# Reading the interface between a minibinder and a NADAR protein

The target is a NADAR family protein from Gammaproteobacteria, or possibly one domain of it. Its binding site is a mostly helical surface that mixes charged and nonpolar side chains, bordered by a short stretch of strand and loop.

Target sequence: MFRNHDPDAVLVSRADPADPLASYSKHAFHLDGEAWPSVEHYYQASKFDDPAIRDEVRNAPHPATAAKIARRRRRQVRKDWDDLKEVYMTRATYTKCRTHADVADTLIATGGKTIIETSQYDYYWGCGRDTRGRNVYGRVLTNVRNRLREKAAEP

The starting minibinder has 70 residues: SYEEYEEAAEALREFMKNVDEDNFTDEDEKEMLSLIFPFLDAQLALGDKVPNQELESESARLYFRALRKR

Predicted complex (target, then binder):
């Protein structure tokens, strides 16, 4: 089902590093035994089995550079990546929130509202120009939000 | 702790063994997510001692295969 604009929805820009809920935000964390400068670095590096390519992406100075490196190496992307990408985005997003209380608080503050990723050109992670995209990044944030609320309610 | 990791991993493995991915319901999705996040918490607690990532890959593949069939 295509998502229609909800006037109460929370709008998130995944590629805006100033948005604390973006995968491009510069909120560093540790995951899988490594330090990652951003969710985007982790996501893009996870596309590759080759450790040299993973390190090249991880060491990129900016999230956009990490994405560009991964695009240039698209022929070395693991063949099963389309089956894994939502899980890897979720792992990184959750870890970022567990690492940075201000990010977690921002996400929890969205309450029960629909979260929409507003990328003009990304019909998988976002809703695209005509709001007919799959909004998978919105789903990732919603699942992480639900988990964070569950943990906050624990004694 | 590693014990928490093993418990979470075993719970996820048991779910994957028993779930009918051809008839994956909203309740199945909720249950799977309820197993995946404690598994992530346990992995995070282990830090750089994270075991093999095969279970992560297997669970991700099952999850998306099941969703694509709905």

All structures and outcomes here are computed predictions, so experiments might tell a different story. Each design changes the baseline, meaning the best binder so far, and is compared with it.

## The faces of binder helices 2 and 3

Problem: Do p.Phe37Tyr and p.Phe64Arg together weaken binding?

Solution: No, predicted binding looks unaffected. Tyr37 loses Phe37's contacts with target Asn143 and Val144, while Arg64 gains a salt bridge to target Asp83. These effects may offset each other. The start remains the baseline.

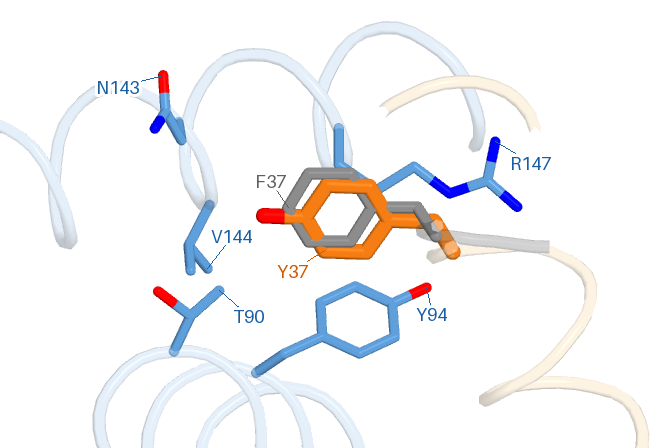
The p.Phe37Tyr change near target Tyr94, Asn143 and Val144, with the old side chain gray, the new one orange and target residues blue. Dashes in these pictures mark polar contacts in a single prediction; some don't hold up in repeat predictions, and the text doesn't count them.

Problem: Suppose p.Phe37Pro and p.Phe64His were present. Would this be a poorer binder?

Solution: Yes, it is predicted to be poorer. No reliable bound arrangement emerges, so there are no new contacts to read. Proline may disrupt helix 2, but either change could be responsible.

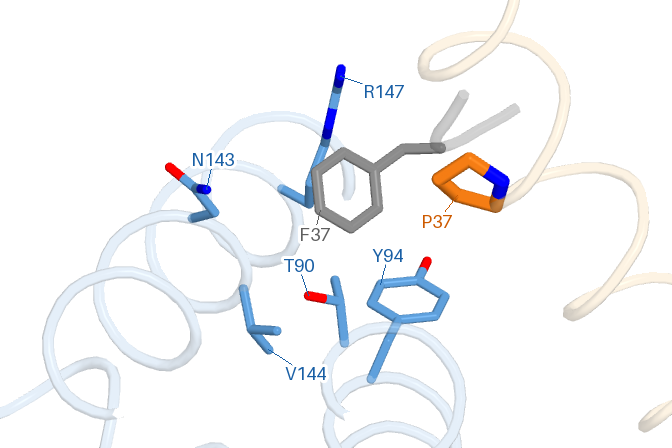
The p.Phe37Pro change with target Thr90, Tyr94 and Arg147.

Problem: Is p.Phe39Trp an upgrade over the baseline?

Solution: No, it is a sideways move in predicted binding. Neither ring makes a lasting contact with the target, which probably explains the indifference.

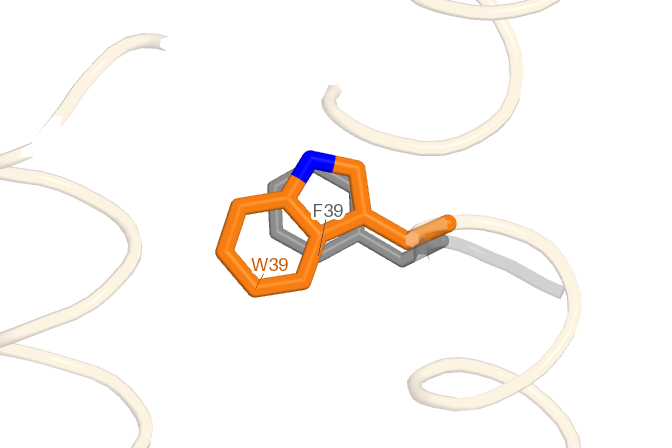
The p.Phe39Trp change, with no target residue near enough to draw.

Problem: Does p.Arg61Asn leave affinity intact?

Solution: Yes, modelled affinity is intact. Binder Arg61 pairs with target Asp80 but also sits near the target's positive Arg78. Asparagine gives up both attraction and repulsion and rests against target Leu84, apparently an even trade. Arg61 stays.

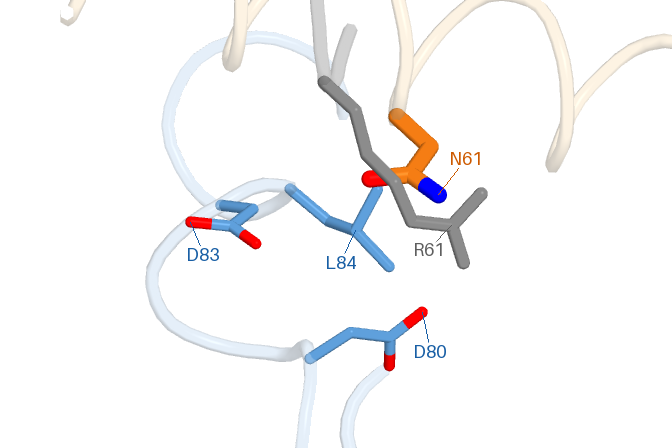
The p.Arg61Asn change beside target Asp80, Asp83 and Leu84.

## Around target Tyr88

Problem: Does p.Glu56Gln make this a better binder?

Solution: Yes, it is predicted to be far better. Binder Glu56 forms a salt bridge with target Arg91 but lies close to the target's negative Asp32. Neutral glutamine lies against target Tyr88 and Arg91 and hydrogen-bonds to both. Relief from repulsion and a closer fit probably outweigh the lost bridge. This becomes the baseline.

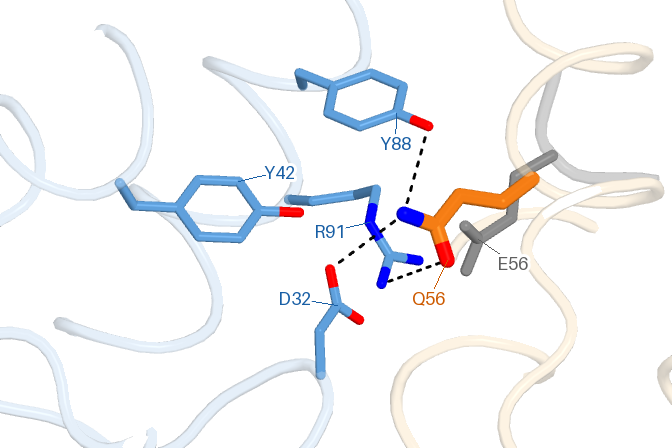
The p.Glu56Gln change among target Asp32, Tyr88 and Arg91.

Problem: Does p.Ser57Asp weaken binding?

Solution: No, it strengthens predicted binding. Aspartate keeps serine's hydrogen bond to target Tyr88, nestles against that residue and Leu84, and adds a salt bridge to target Arg78. A negative charge seems well placed here, and Asp57 carries forward.

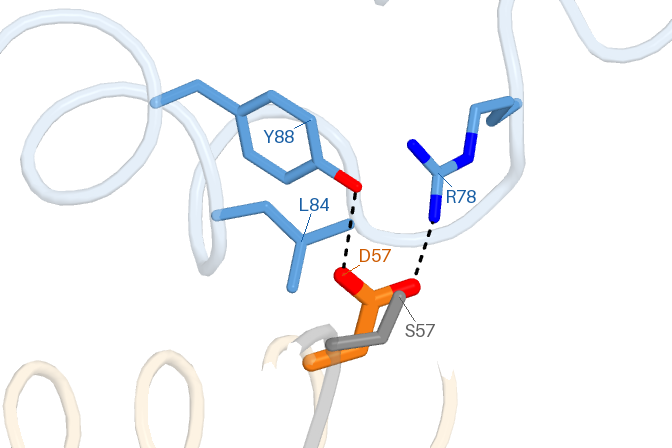
The p.Ser57Asp change with target Arg78, Leu84 and Tyr88.

## Around target Tyr94 and Arg147

Problem: Suppose p.Phe37Tyr were the only change to this baseline. Would binding suffer?

Solution: Yes, predicted binding is far poorer. The ring again loses target Asn143 and Val144, suggesting that its added hydroxyl fits badly. The earlier neutral result had both Arg64 and a different baseline, and either might account for the contrast.

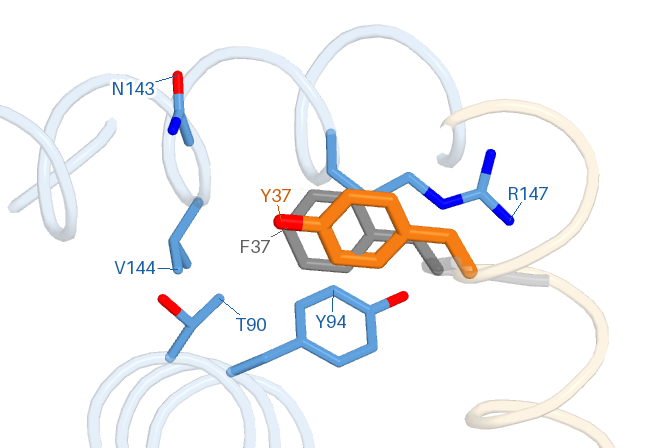
The p.Phe37Tyr change facing target Thr90, Tyr94, Asn143, Val144 and Arg147.

Problem: Is p.Asp41Ala an upgrade?

Solution: No, it is a large predicted downgrade. Binder Asp41 hydrogen-bonds to target Tyr94 and forms salt bridges with target Arg98 and Arg147. Alanine's methyl group can do neither and keeps no consistent contact.

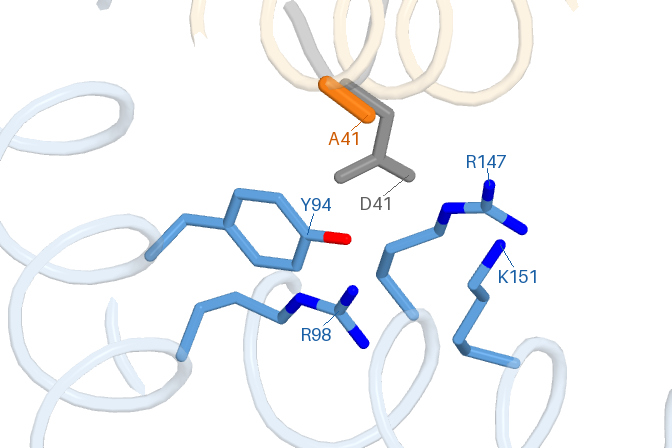
The p.Asp41Ala change near target Tyr94, Arg98, Arg147 and Lys151.

Problem: Does p.Asp41Thr leave affinity intact?

Solution: No, computed affinity drops sharply. Threonine touches target Tyr94 and hydrogen-bonds to Arg147, but cannot replace the salt bridges, and binder Phe37 and Leu40 lose their hold on Tyr94. Binder Glu4 picks up target Arg147 and Lys151, evidently without making up the loss.

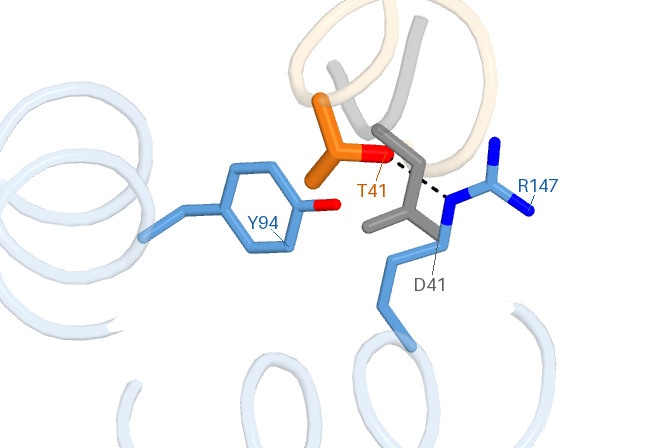
The p.Asp41Thr change by target Tyr94 and Arg147, with the old binder overlaid on the new pose.

Problem: Does p.Phe37Thr make this a better binder?

Solution: No, it is expected to be far worse. Phenylalanine spans target Thr90, Tyr94, Asn143, Val144 and Arg147. Threonine reaches only Arg147 and is probably too small to cover the patch.

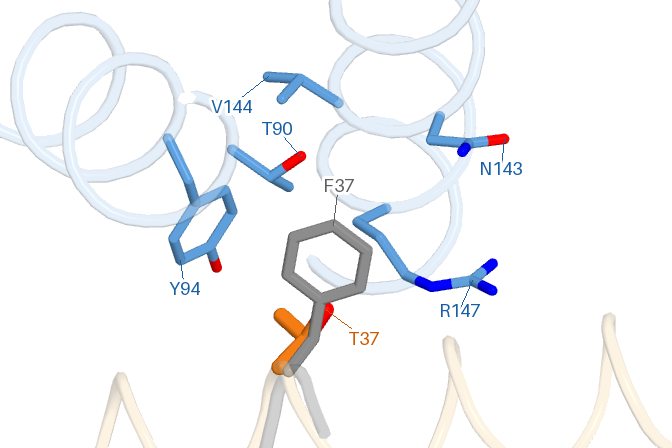
The p.Phe37Thr change with target Tyr94, Val144 and Arg147.

Problem: Do p.Phe37Arg and p.Asp41Glu together weaken binding?

Solution: Yes, predicted binding is much weaker, and the binder cannot be placed with confidence. Arginine may be repelled by target Arg147, and glutamate may be too long, but their effects cannot be separated. The baseline keeps Phe37 and Asp41.

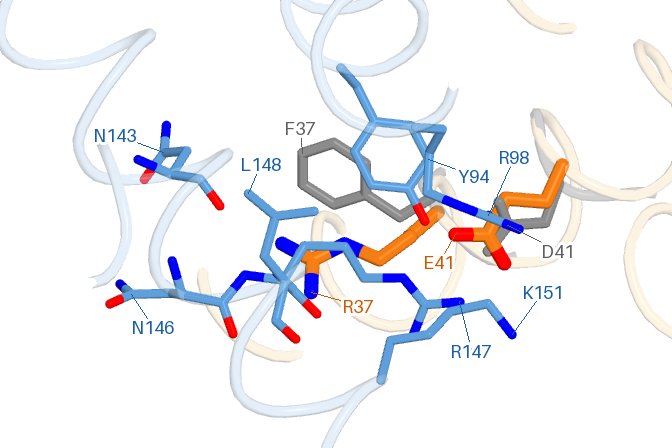
The p.Phe37Arg and p.Asp41Glu changes overlaid on the earlier pose, near target Tyr94, Arg98 and Arg147.

## Across the target's helical surface

Problem: Suppose p.Gln56Thr were present. Would this be a poorer binder?

Solution: No, the prediction is a better one. Threonine stays against target Tyr88 and Arg91 while giving up glutamine's hydrogen bonds. The contacts do not explain the gain, though a shorter side chain may lose less freedom on binding. Thr56 joins the baseline.

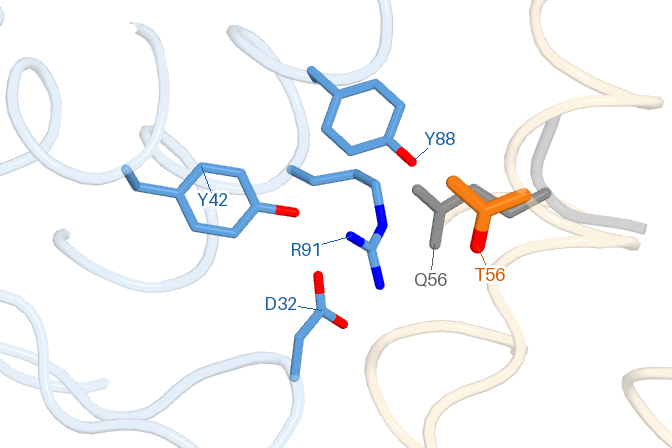
The p.Gln56Thr change among target Asp32, Tyr42, Tyr88 and Arg91.

Problem: Is p.Phe37His an upgrade over the baseline?

Solution: No, it is a steep downgrade in modelled binding. Of phenylalanine's target partners, histidine retains only Arg147. Its ring is aromatic, but likely too small and polar for this spot, so Phe37 stays.

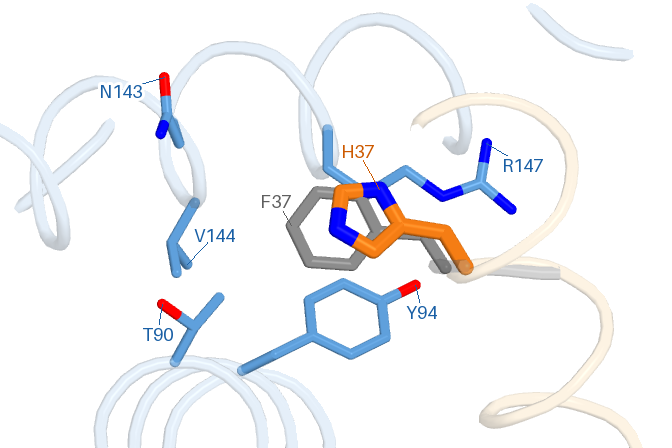
The p.Phe37His change beside target Thr90, Tyr94 and Arg147.

## The binder's loop and its flanking helices

Problem: Do p.Gln43Asn and p.Asp48Tyr leave affinity intact?

Solution: No, predicted affinity falls a long way. The shorter Asn43 loses the hydrogen bond to target Arg91. Tyr48 lies against target His30, Leu31 and Thr95 and bonds to the backbone of Gly33, but lacks Asp48's bond to the backbone of target Asp32. Either change could be at fault, and neither is kept.

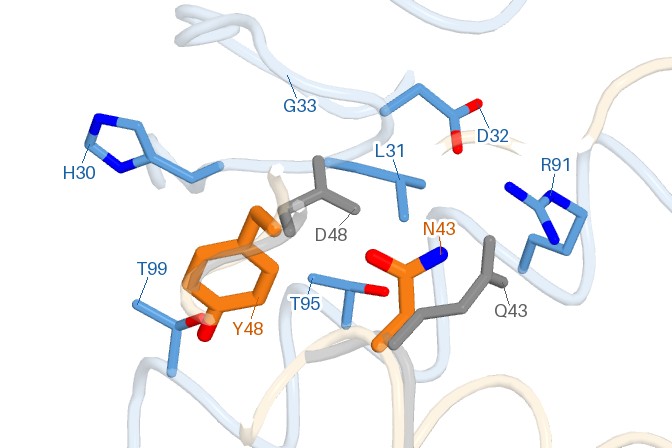
The p.Gln43Asn and p.Asp48Tyr changes with target His30 to Gly33, Arg91 and Thr95.

Problem: Do p.Pro38Trp and p.Asp48Gly make this a better binder?

Solution: Yes, predicted binding improves. Gly48 makes backbone-to-backbone hydrogen bonds with target Asp32 and Gly33 and removes a negative charge beside Asp32. Trp38 only grazes target Arg147, where proline sat more closely, though replacing proline may steady the helix. Binder Leu44 also gains contact with target Tyr94 and Arg98. The credit belongs to the pair, and both enter the baseline.

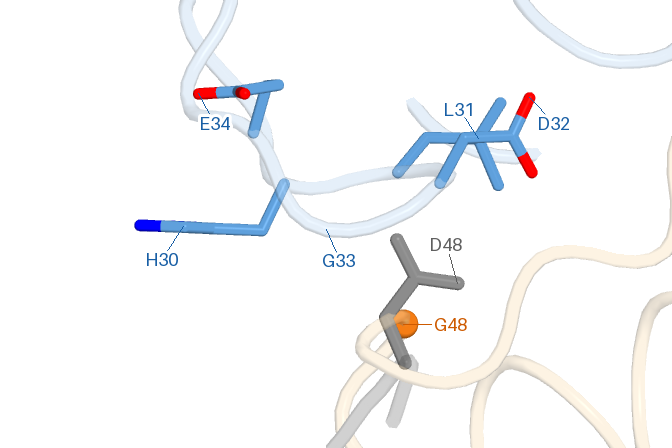
The p.Asp48Gly change alongside target His30 to Glu34.

Problem: Does p.Thr56Val weaken binding?

Solution: No, computed binding looks unaffected. Valine has nearly the same branched shape and also meets target Tyr88 and Arg91, suggesting that shape matters more than threonine's hydroxyl. Thr56 stays.

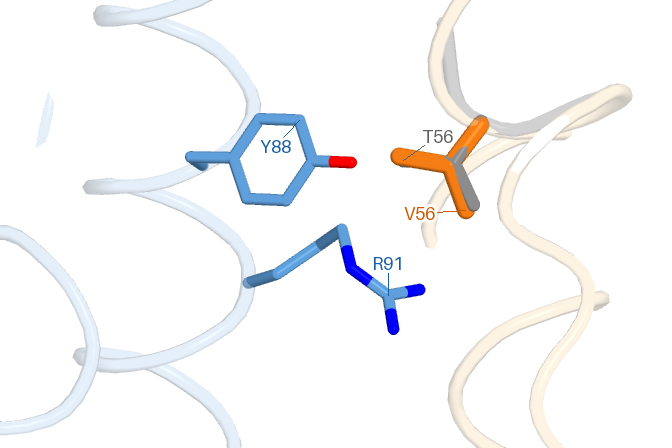
The p.Thr56Val change against target Tyr88 and Arg91.

Problem: Suppose p.Pro51His were present. Would this be a poorer binder?

Solution: No, it is predicted to be about as good. Histidine keeps proline's contact with target Asp32 and adds a hydrogen bond to it, as does binder Gln43. These bonds may merely replace ones to water. The baseline is unchanged.

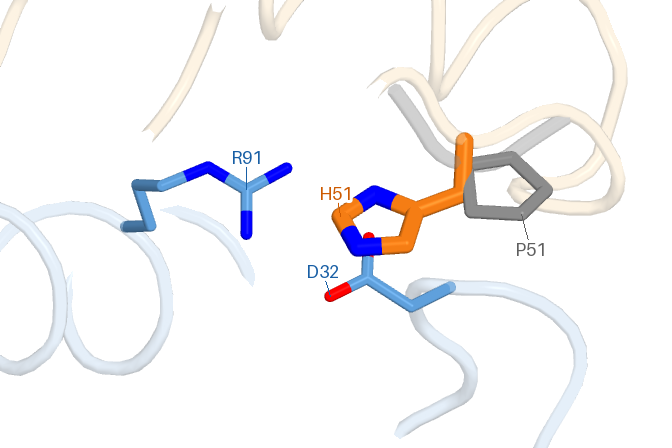
The p.Pro51His change near target Asp32 and Arg91.

## The interface as a whole

The best design carries p.Pro38Trp, p.Asp48Gly, p.Glu56Thr and p.Ser57Asp. It is predicted to bind far better than the start, with a confidently modelled interface.

Its sequence: SYEEYEEAAEALREFMKNVDEDNFTDEDEKEMLSLIFWFLDAQLALGGKVPNQELTDESARLYFRALRKR

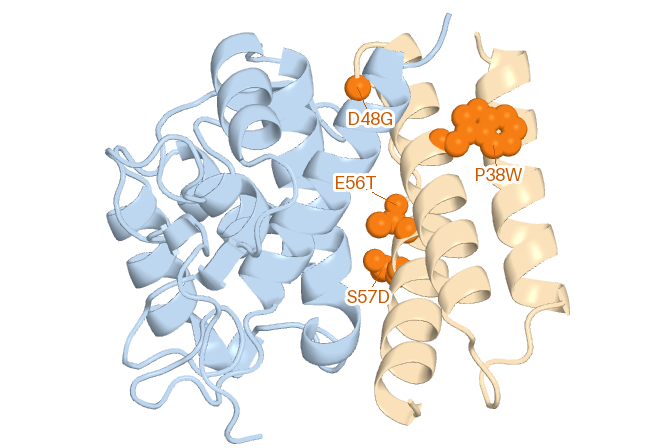
The final complex, with the target pale blue, the binder pale orange and side chains that differ from the start as orange spheres.

On binder helix 2, the predictions favor phenylalanine at 37, covering the patch around target Tyr94 and Val144, and aspartate at 41, which in the best design pairs with target Arg98, Arg147 and Lys151. Binder Leu40 and Leu44 add nonpolar contact, and Gln43 reaches target Arg91.

On helix 3, they favor a compact, neutral, branched residue at 56, either threonine or valine, and aspartate at 57 to meet target Arg78 and Tyr88. They also favor glycine at loop position 48 together with tryptophan at 38. Binder positions 39, 51 and 61 each tolerate the one alternative tried.

The predictions argue against smaller or more polar residues at 37 and against losing the charge at 41. They also suggest keeping acidic side chains away from target Asp32, even at the price of a salt bridge.